# Reshaping a nanobody against a gamma-glutamylcyclotransferase family protein

The target, from Comamonadaceae: MPEATVRHVFVYGTLRKGERNDIHRLSPAPRFVGTGKVKGLLHLVSWYPGLVLGGEGEVFGEVYEITPELELRLDEIEEVHPEPTNEYFKREITVHVDGRAIECLVYEINPERVEGKAFIASGDWIARH

The starting nanobody: QVQLQESGGGLVQAGGSLRLSCAASGTDFSDNNMGWYRQAPGKEREFVAAILTDGLTSYADSVKGRFTISRDNAKNTVYLQMNSLKPEDTAVYYCAVDEPDPNRPRGPTYWGQGTQVTVSS

Predicted structure:
Amino acid sequence: MPEATVRHVFVYGTLRKGERNDIHRLSPAPRFVGTGKVKGLLHLVSWYPGLVLGGEGEVFGEVYEITPELELRLDEIEEVHPEPTNEYFKREITVHVDGRAIECLVYEINPERVEGKAFIASGDWIARH
Amino acid sequence: QVQLQESGGGLVQAGGSLRLSCAASGTDFSDNNMGWYRQAPGKEREFVAAILTDGLTSYADSVKGRFTISRDNAKNTVYLQMNSLKPEDTAVYYCAVDEPDPNRPRGPTYWGQGTQVTVSS
Repeated sequence: MPEATVRHVFVYGTLRKGERNDIHRLSPAPRFVGTGKVKGLLHLVSWYPGLVLGGEGEVFGEVYEITPELELRLDEIEEVHPEPTNEYFKREITVHVDGRAIECLVYEINPERVEGKAFIASGDWIARH
Repeated sequence: QVQLQESGGGLVQAGGSLRLSCAASGTDFSDNNMGWYRQAPGKEREFVAAILTDGLTSYADSVKGRFTISRDNAKNTVYLQMNSLKPEDTAVYYCAVDEPDPNRPRGPTYWGQGTQVTVSS
């Protein structure tokens, strides 16, 4: 297959390895690439987090290589396709993994959905306590 | 079958307190995030509070500082302590459970029948 069909995703919340909705439970299986961080703020929405990109904070996550089929599944799970709910927006960002810049998909929370919500101060869903 | 049974609602004057309970059955309670939502007449159901399996809690801004969610895994029960109640807190309160399912959109998997809370001015 052409390289244009290979995508990467940055996951920062319940999709992370060992978390409640671990991305490895989906099919086709992703390939782990490494860990990284992005500029942003991590909010506790309810029982899941939301990332707002930008600003001075850092948010930790994992980068996975995904097939087009898995990308479609993630779009459905995050409710950006086929019928957007506007809770999350699909974005593209650069994430550095072991000094290598990788263009990643990320699902950013709609900032309006986290007005007044607490921050996860660590910026890391795994270390959210 | 997951069943959620709320209790503790009622009529209370503004500034008063109520404690809601929700007993859960048909699920592994200790492995589930639990939450409370509410729906006022003519409005959409809205998030109130959540308690995760690890004890982390989350609140809607409108109730933060006044409401406290807690759980007792030995009794399969989640609680909502509501203090300093306001007329705007008048709603049907629903217990909600989030069972793990990576193939479903986020949000409650099951709901209770609801319990009415009415706060008079």

Numbering is sequential along each chain, not an antibody scheme. The nanobody's CDR2 lies against target Leu44 to Trp47, Arg128 and His129. CDR1 and CDR3 meet target Arg20 and Trp47, and CDR3 extends to target Glu78 and Glu87.

All structures and outcomes here are computed predictions, with no binding measured. Each step alters the template, the best nanobody so far, and replaced residues are always the nanobody's.

## Asp98 to Tyr

What does tyrosine in place of Asp98 do in CDR3?

The nanobody is predicted to bind worse, so the template stays. Aspartate makes a salt bridge with target Arg20 and hydrogen bonds with target Arg20 and Trp47. Tyrosine only rests against the tryptophan, probably too little to repay those polar contacts.

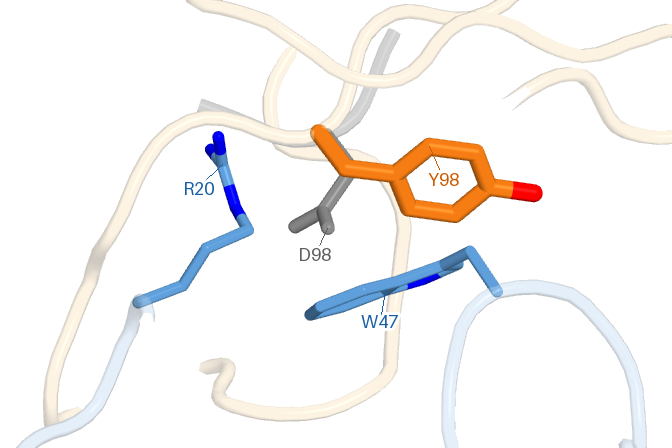
Tyr98 near target Arg20 and Trp47, with the old side chain gray, the new orange and target residues blue. Each close-up shows one of several predicted models, with close polar atoms joined by dashes; some don't hold up in repeat predictions, and the text doesn't count them.

## Asp98 to Asn, Pro105 to Phe

How does CDR3 fare with asparagine in place of Asp98 and phenylalanine in place of Pro105?

The modelled interaction gets stronger, and both replacements enter the template. Asn98 gives up the salt bridge but keeps its backbone bond to target Arg20. Where proline touched target Glu79, phenylalanine reaches target Leu15, Asn21 and Ile77. Burying the ring may help, though neither replacement is tested alone.

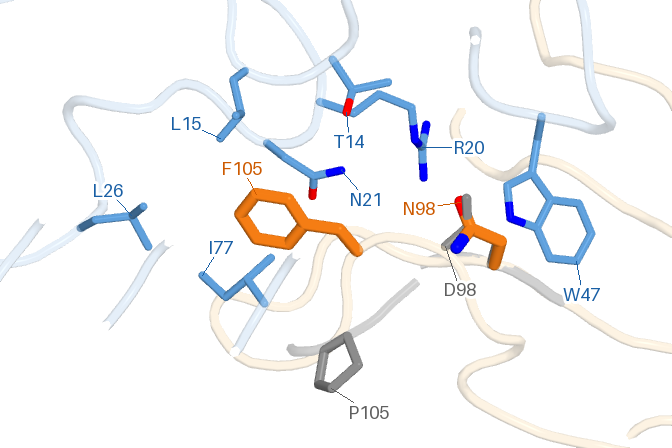
Phe105 and Asn98 near target Arg20, Asn21 and Ile77, with the old binder overlaid on the new pose.

## Leu56 to His, Pro100 to Val

What follows from histidine in place of Leu56 and valine in place of Pro100?

Predicted binding is far worse, and both are dropped. In CDR2, histidine keeps leucine's contacts with target Leu44 and Arg128 and adds target His129. Valine meets target Arg20 as proline did. These contacts do not explain the decline.

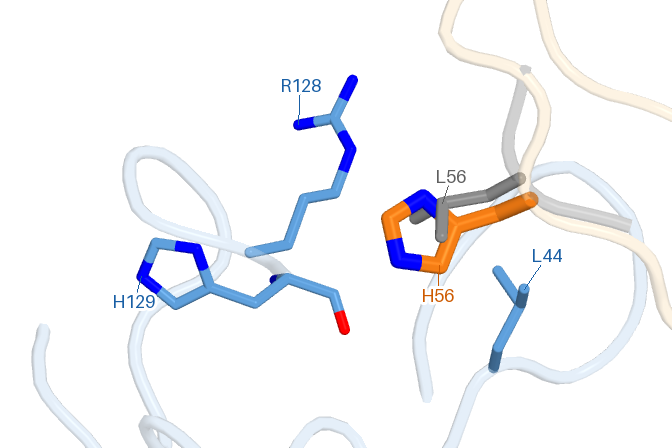
His56 beside target Leu44, Arg128 and His129.

## Pro108 to Val

Does valine in place of Pro108 matter in CDR3?

It is expected to help and joins the template. Both residues lie against target Trp47, while Ser58 shifts its hydrogen bond from the backbone of target Val45 to that of Ser46. Valine may fit the tryptophan better or free the loop's backbone.

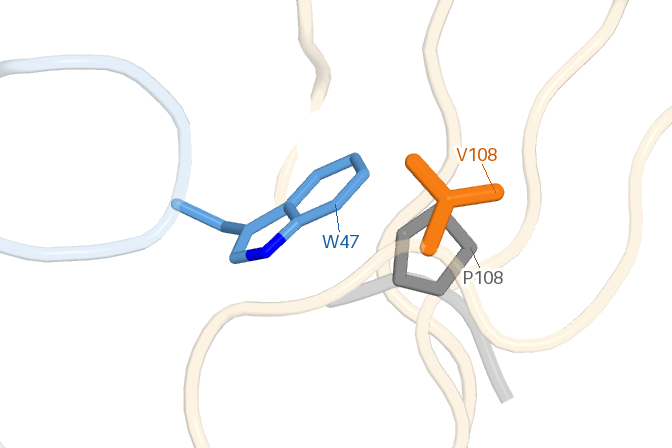
Val108 beside target Trp47.

## Ala50 to Gly, Pro100 to Ser

What about glycine in place of Ala50 and serine in place of Pro100?

The modelled interaction gets weaker, so neither is kept. Alanine sits against target Ser46 and Trp47, whereas glycine only grazes the latter. Serine trades proline's packing on target Arg20 for a hydrogen bond to its backbone. Lost packing or a looser loop could be responsible.

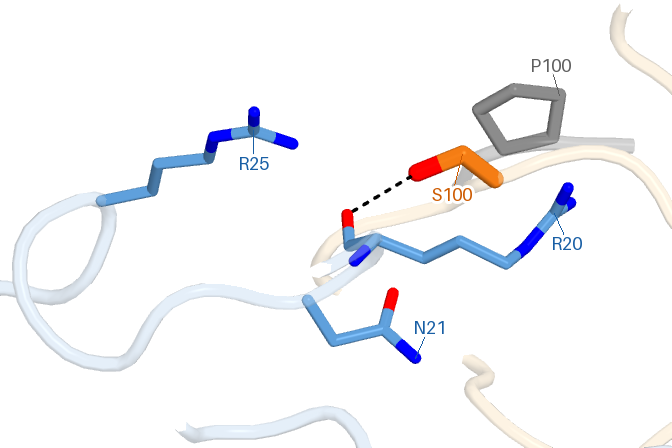
Ser100 near target Arg20, Asn21 and Arg25.

## Ser58 to Tyr, Asn98 to Phe, Glu99 to Asp

How do tyrosine in place of Ser58, phenylalanine in place of Asn98 and aspartate in place of Glu99 fare?

The variant is predicted to bind far worse, cannot be placed reliably and is discarded. Ser58 hydrogen-bonds to the target backbone and Asn98 to target Arg20, while Glu99 hardly participates. Rings may crowd the two bonding positions, but blame cannot be assigned.

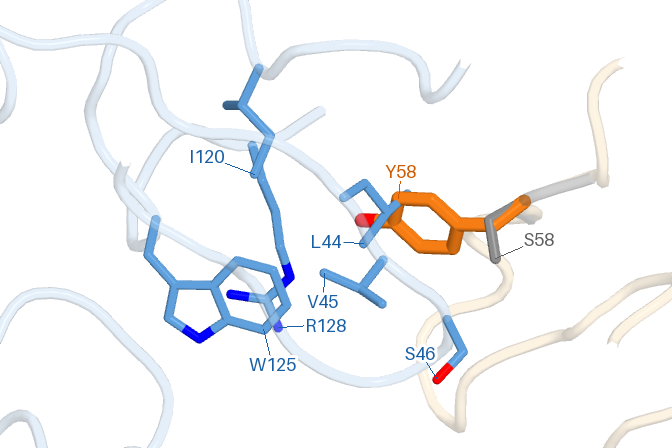
Tyr58 overlaid on the earlier pose, near target Leu44, Val45 and Ser46.

## Asp31 to Glu, Ala96 to Leu

What happens with glutamate in place of Asp31 and leucine in place of Ala96?

The pair is expected to hurt badly and yields no dependable pose, so the template stands. Asp31, in CDR1, binds target Arg20 through its backbone, which glutamate could also do. Ala96 just brushes target Trp47, where leucine may lack room.

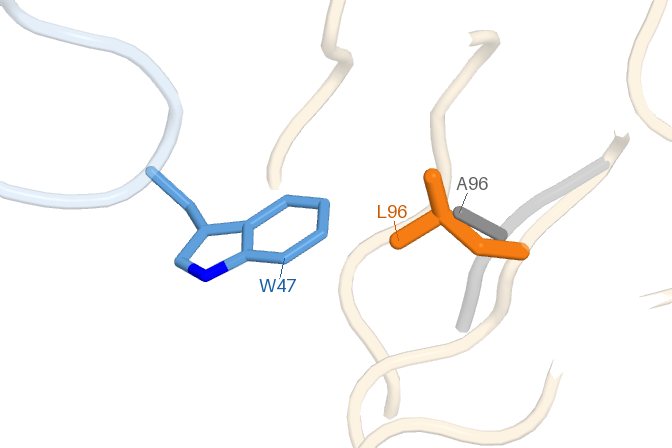
Leu96 overlaid on the earlier pose, beside target Trp47.

## Asp31 to Arg, Pro102 to Ser

And arginine in place of Asp31, with serine in place of Pro102?

This nanobody is predicted to bind better and becomes the template. Arg31 retains the backbone bond to target Arg20, while Ser102 loses proline's to target Arg73. Elsewhere, Asp54 gains a hydrogen bond to target His129, and Arg106 to target Ile77. The benefit may be indirect.

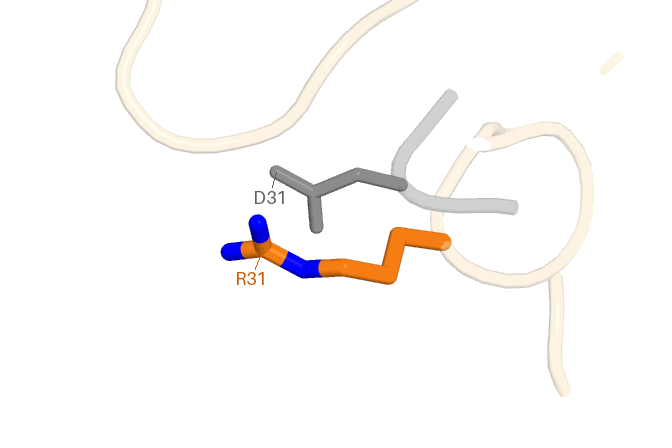
Arg31 in place of aspartate, with no target residue close enough to draw.

## Gly35 to Tyr

What is the effect of tyrosine in place of Gly35 in CDR1?

The modelled interaction gets much weaker, with no trustworthy pose, so glycine stays. It lies at the edge of contact with target Trp47, and a large ring probably takes the space that tryptophan needs.

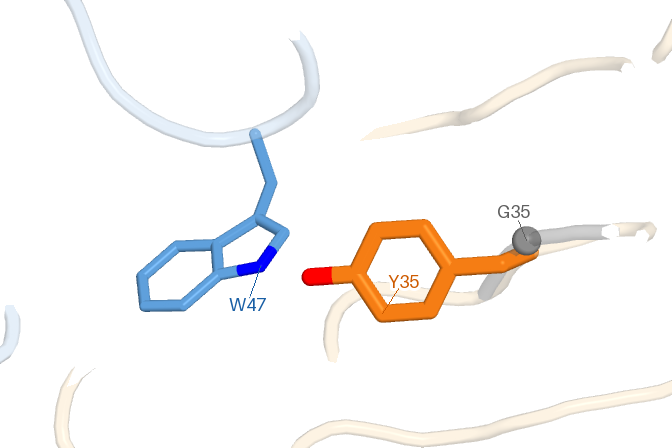
Tyr35 with target Trp47.

## Ser58 to Asp, Asn98 to Asp

How does aspartate perform in place of both Ser58 and Asn98?

Predicted binding is far worse, and the template is unchanged. Asp58 forms a salt bridge with target Lys117, and Asp98 with target Arg20. However, Asn98's hydrogen bonds to that arginine disappear, as does Arg106's to target Trp47. The new charge pairs may not repay the cost of shedding water.

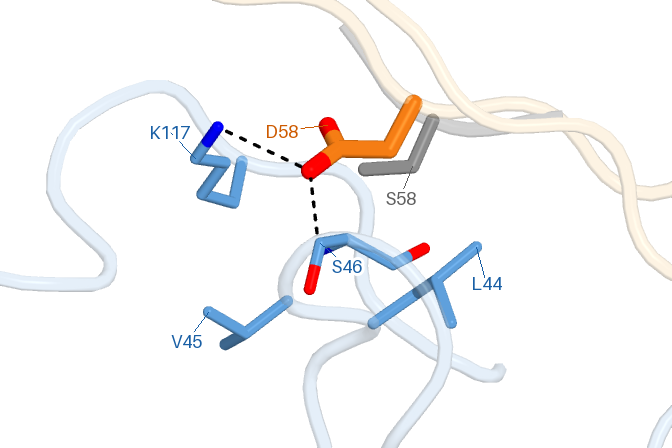
Asp58 near target Leu44, Val45, Ser46 and Lys117.

## Arg31 to Asp, Asn103 to Asp

What comes of aspartate in place of both Arg31 and Asn103?

Predicted binding is about the same, so the template remains. Either residue at 31 makes the backbone bond to target Arg20, and neither at 103 holds a lasting contact. Charge seems to matter little here, unless the effects cancel.

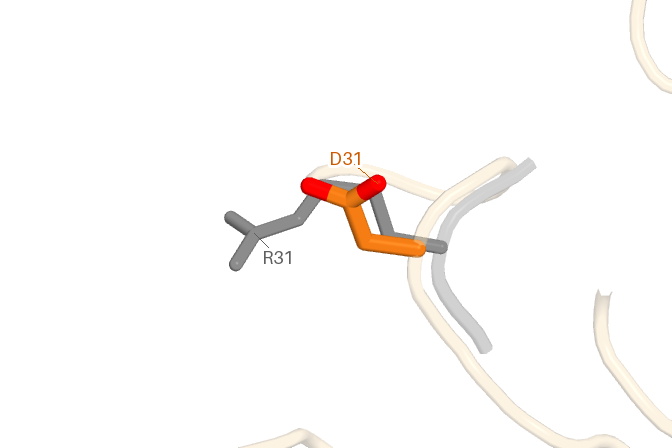
Asp31 in place of arginine, with no target residue near enough to show.

## Asn32 to Asp, Asp101 to Glu, Asn103 to Asp

What about aspartate in place of Asn32 and Asn103, with glutamate in place of Asp101?

The modelled interaction gets stronger, and all three are carried forward. Positions 32 and 103 still make little or no contact. Asp101 only skimmed the target, but Glu101 lies against target Arg25 and bonds through its backbone to target Arg20 and Arg25. It is the likeliest contributor, though not isolated.

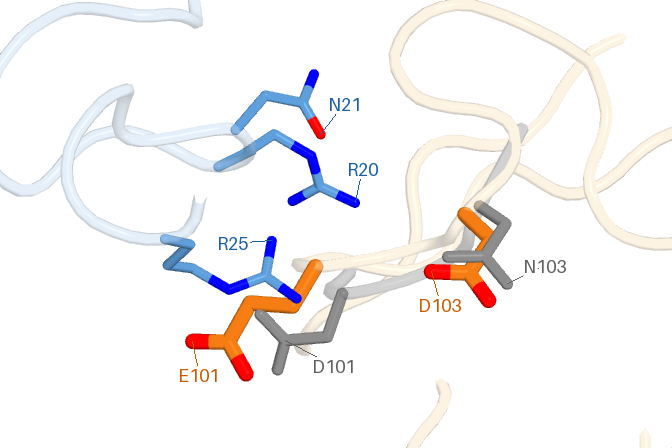
Glu101 and Asp103, with target Arg20, Asn21 and Arg25.

## Leu56 to Val, Ala96 to Pro

How does the nanobody respond to valine in place of Leu56 and proline in place of Ala96?

It is predicted to bind far worse, lacks a credible pose and is set aside. Leucine spans target Leu44, Arg128 and His129, which valine may be too short to do. Proline could also distort the base of CDR3, near target Trp47.

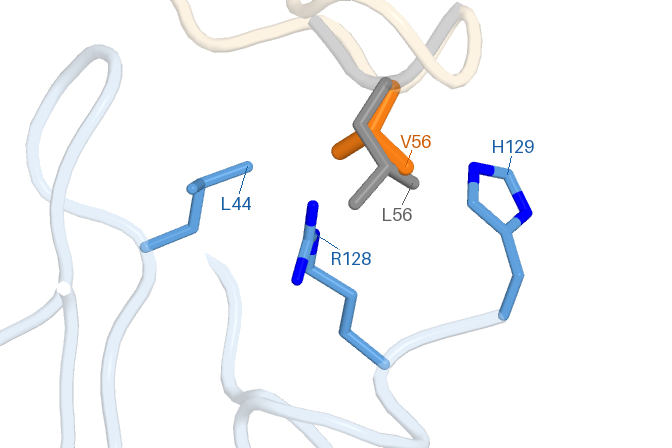
Val56 overlaid on the earlier pose, near target Leu44, Arg128 and His129.

## Asp54 to Arg, Phe105 to Leu

What do arginine in place of Asp54 and leucine in place of Phe105 bring?

They are expected to hurt greatly, leave the pose uncertain and are not retained. Asp54, in CDR2, pairs with target Arg128 and hydrogen-bonds to target His129, so arginine would likely meet repulsion. Leucine offers less surface where phenylalanine covers target Asn21, Leu26 and Ile77.

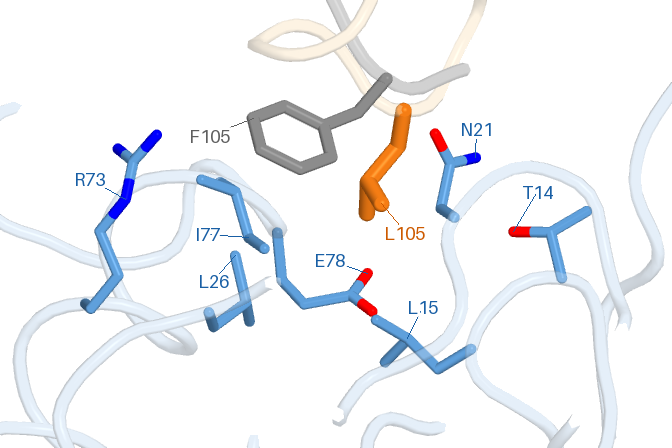
Leu105 with target Asn21, Leu26 and Ile77.

## Phe105 to Leu

What does leucine in place of Phe105 do alone?

The modelled interaction gets weaker, so phenylalanine stays. Leucine still touches target Asn21 and Ile77 and adds a backbone bond to the former, but misses target Leu26. The ring apparently fills this patch better. The previous step's larger loss therefore points to additional harm from Arg54.

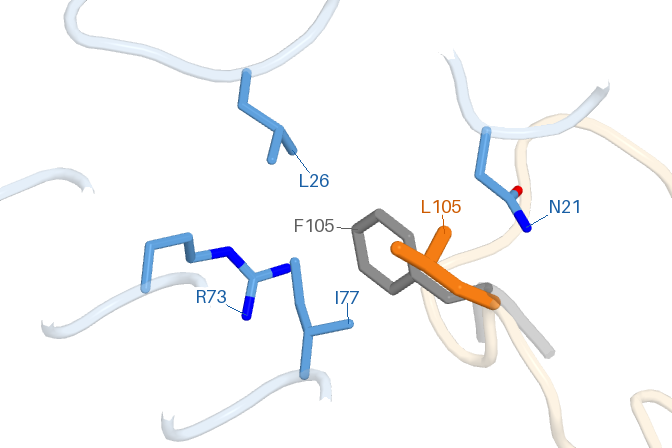
Leu105 among target Asn21, Leu26, Arg73 and Ile77.

## Asn98 to Asp, Glu101 to Asp

How does CDR3 do with aspartate in place of both Asn98 and Glu101?

Predicted binding is much worse, and neither is adopted. Asp98 gains a salt bridge with target Arg20, but Asp101 loses glutamate's hold on target Arg20 and Arg25. Arg106 also loses its bond to target Trp47, suggesting that the loop sits less well.

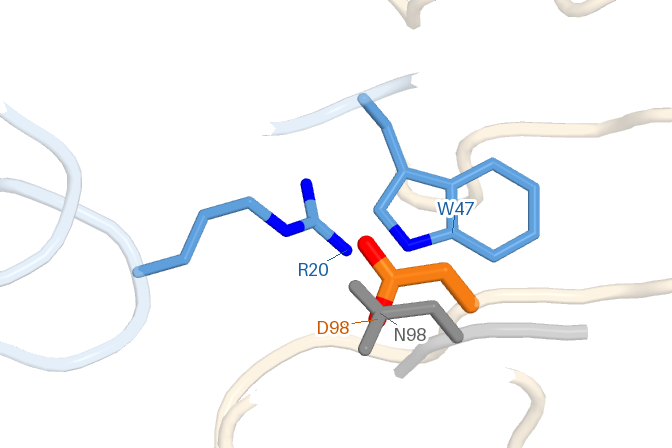
Asp98 beside target Arg20 and Trp47.

## Pro100 to Arg, Val108 to Thr

What results from arginine in place of Pro100 and threonine in place of Val108?

The modelled interaction gets far weaker, so the template holds. Arg100 keeps contact with target Arg20 and bonds to its backbone, but brings positive charge close to target Arg25. The more polar Thr108 loses valine's contact with target Trp47. Either could contribute.

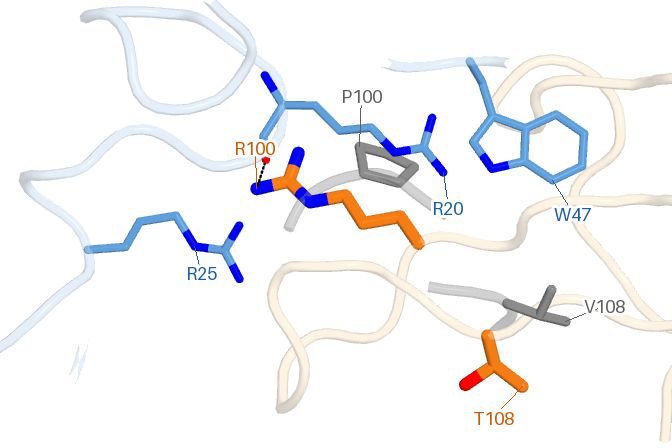
Arg100 and Thr108 with target Arg20, Arg25 and Trp47.

## Asn33 to Arg, Leu52 to Ile, Gly107 to Thr

What about arginine in place of Asn33, isoleucine in place of Leu52 and threonine in place of Gly107?

The variant is predicted to bind far worse, has no reliable pose and is dropped. Asn33 and Leu52 press against target Trp47, and Gly107 borders it. Added bulk or branching may disrupt this enclosure.

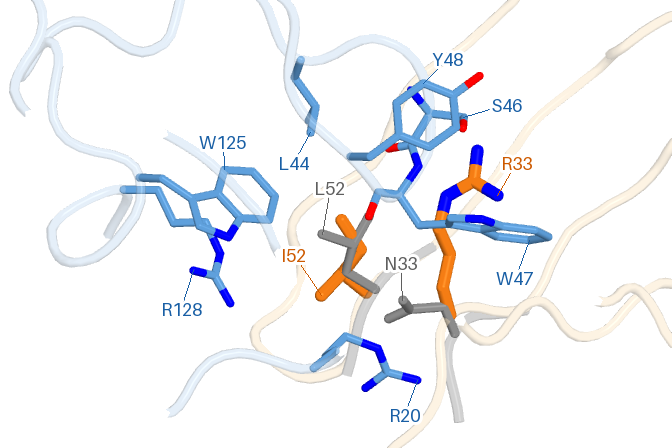
Ile52 and Arg33 overlaid on the earlier pose, near target Arg20, Ser46 and Trp47.

## The resulting nanobody

The best design carries Arg31, Asp32, Asn98, Glu101, Ser102, Asp103, Phe105 and Val108. It is predicted to bind far better than the start, with a confidently modelled interface.

Its sequence: QVQLQESGGGLVQAGGSLRLSCAASGTDFSRDNMGWYRQAPGKEREFVAAILTDGLTSYADSVKGRFTISRDNAKNTVYLQMNSLKPEDTAVYYCAVNEPESDRFRGVTYWGQGTQVTVSS

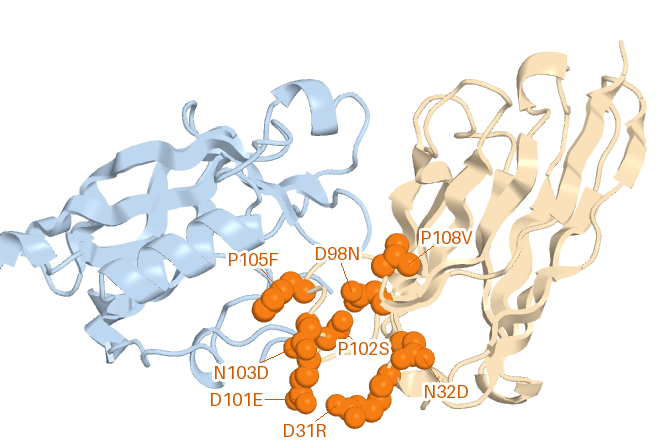
The final complex, with the target pale blue, the binder pale orange and side chains changed from the start as orange spheres.

## What this target wants

The predictions favor enclosing target Trp47 with the nanobody's Asn33, Leu52, Asn98 and Val108, while keeping Gly35, Ala50 and Ala96 small. Around target Arg20 and Arg25, the favored designs combine neutral, polar Asn98 with Pro100 and the backbone bonds of Glu101 and residue 31. Aromatic Phe105 suits target Leu26 and Ile77. Arg106, never varied, supplies positive charge to target Glu78, Glu79 and Glu87.

In CDR2, they favor acidic Asp54 facing target Arg128, hydrophobic Leu56 against target Leu44, and small Ser58 bonding to the target backbone. They argue against rings at 35 or 98, positive charge at 54 or 100, and adding salt bridges at the expense of existing hydrogen bonds, although several of these lessons rest on replacements made together.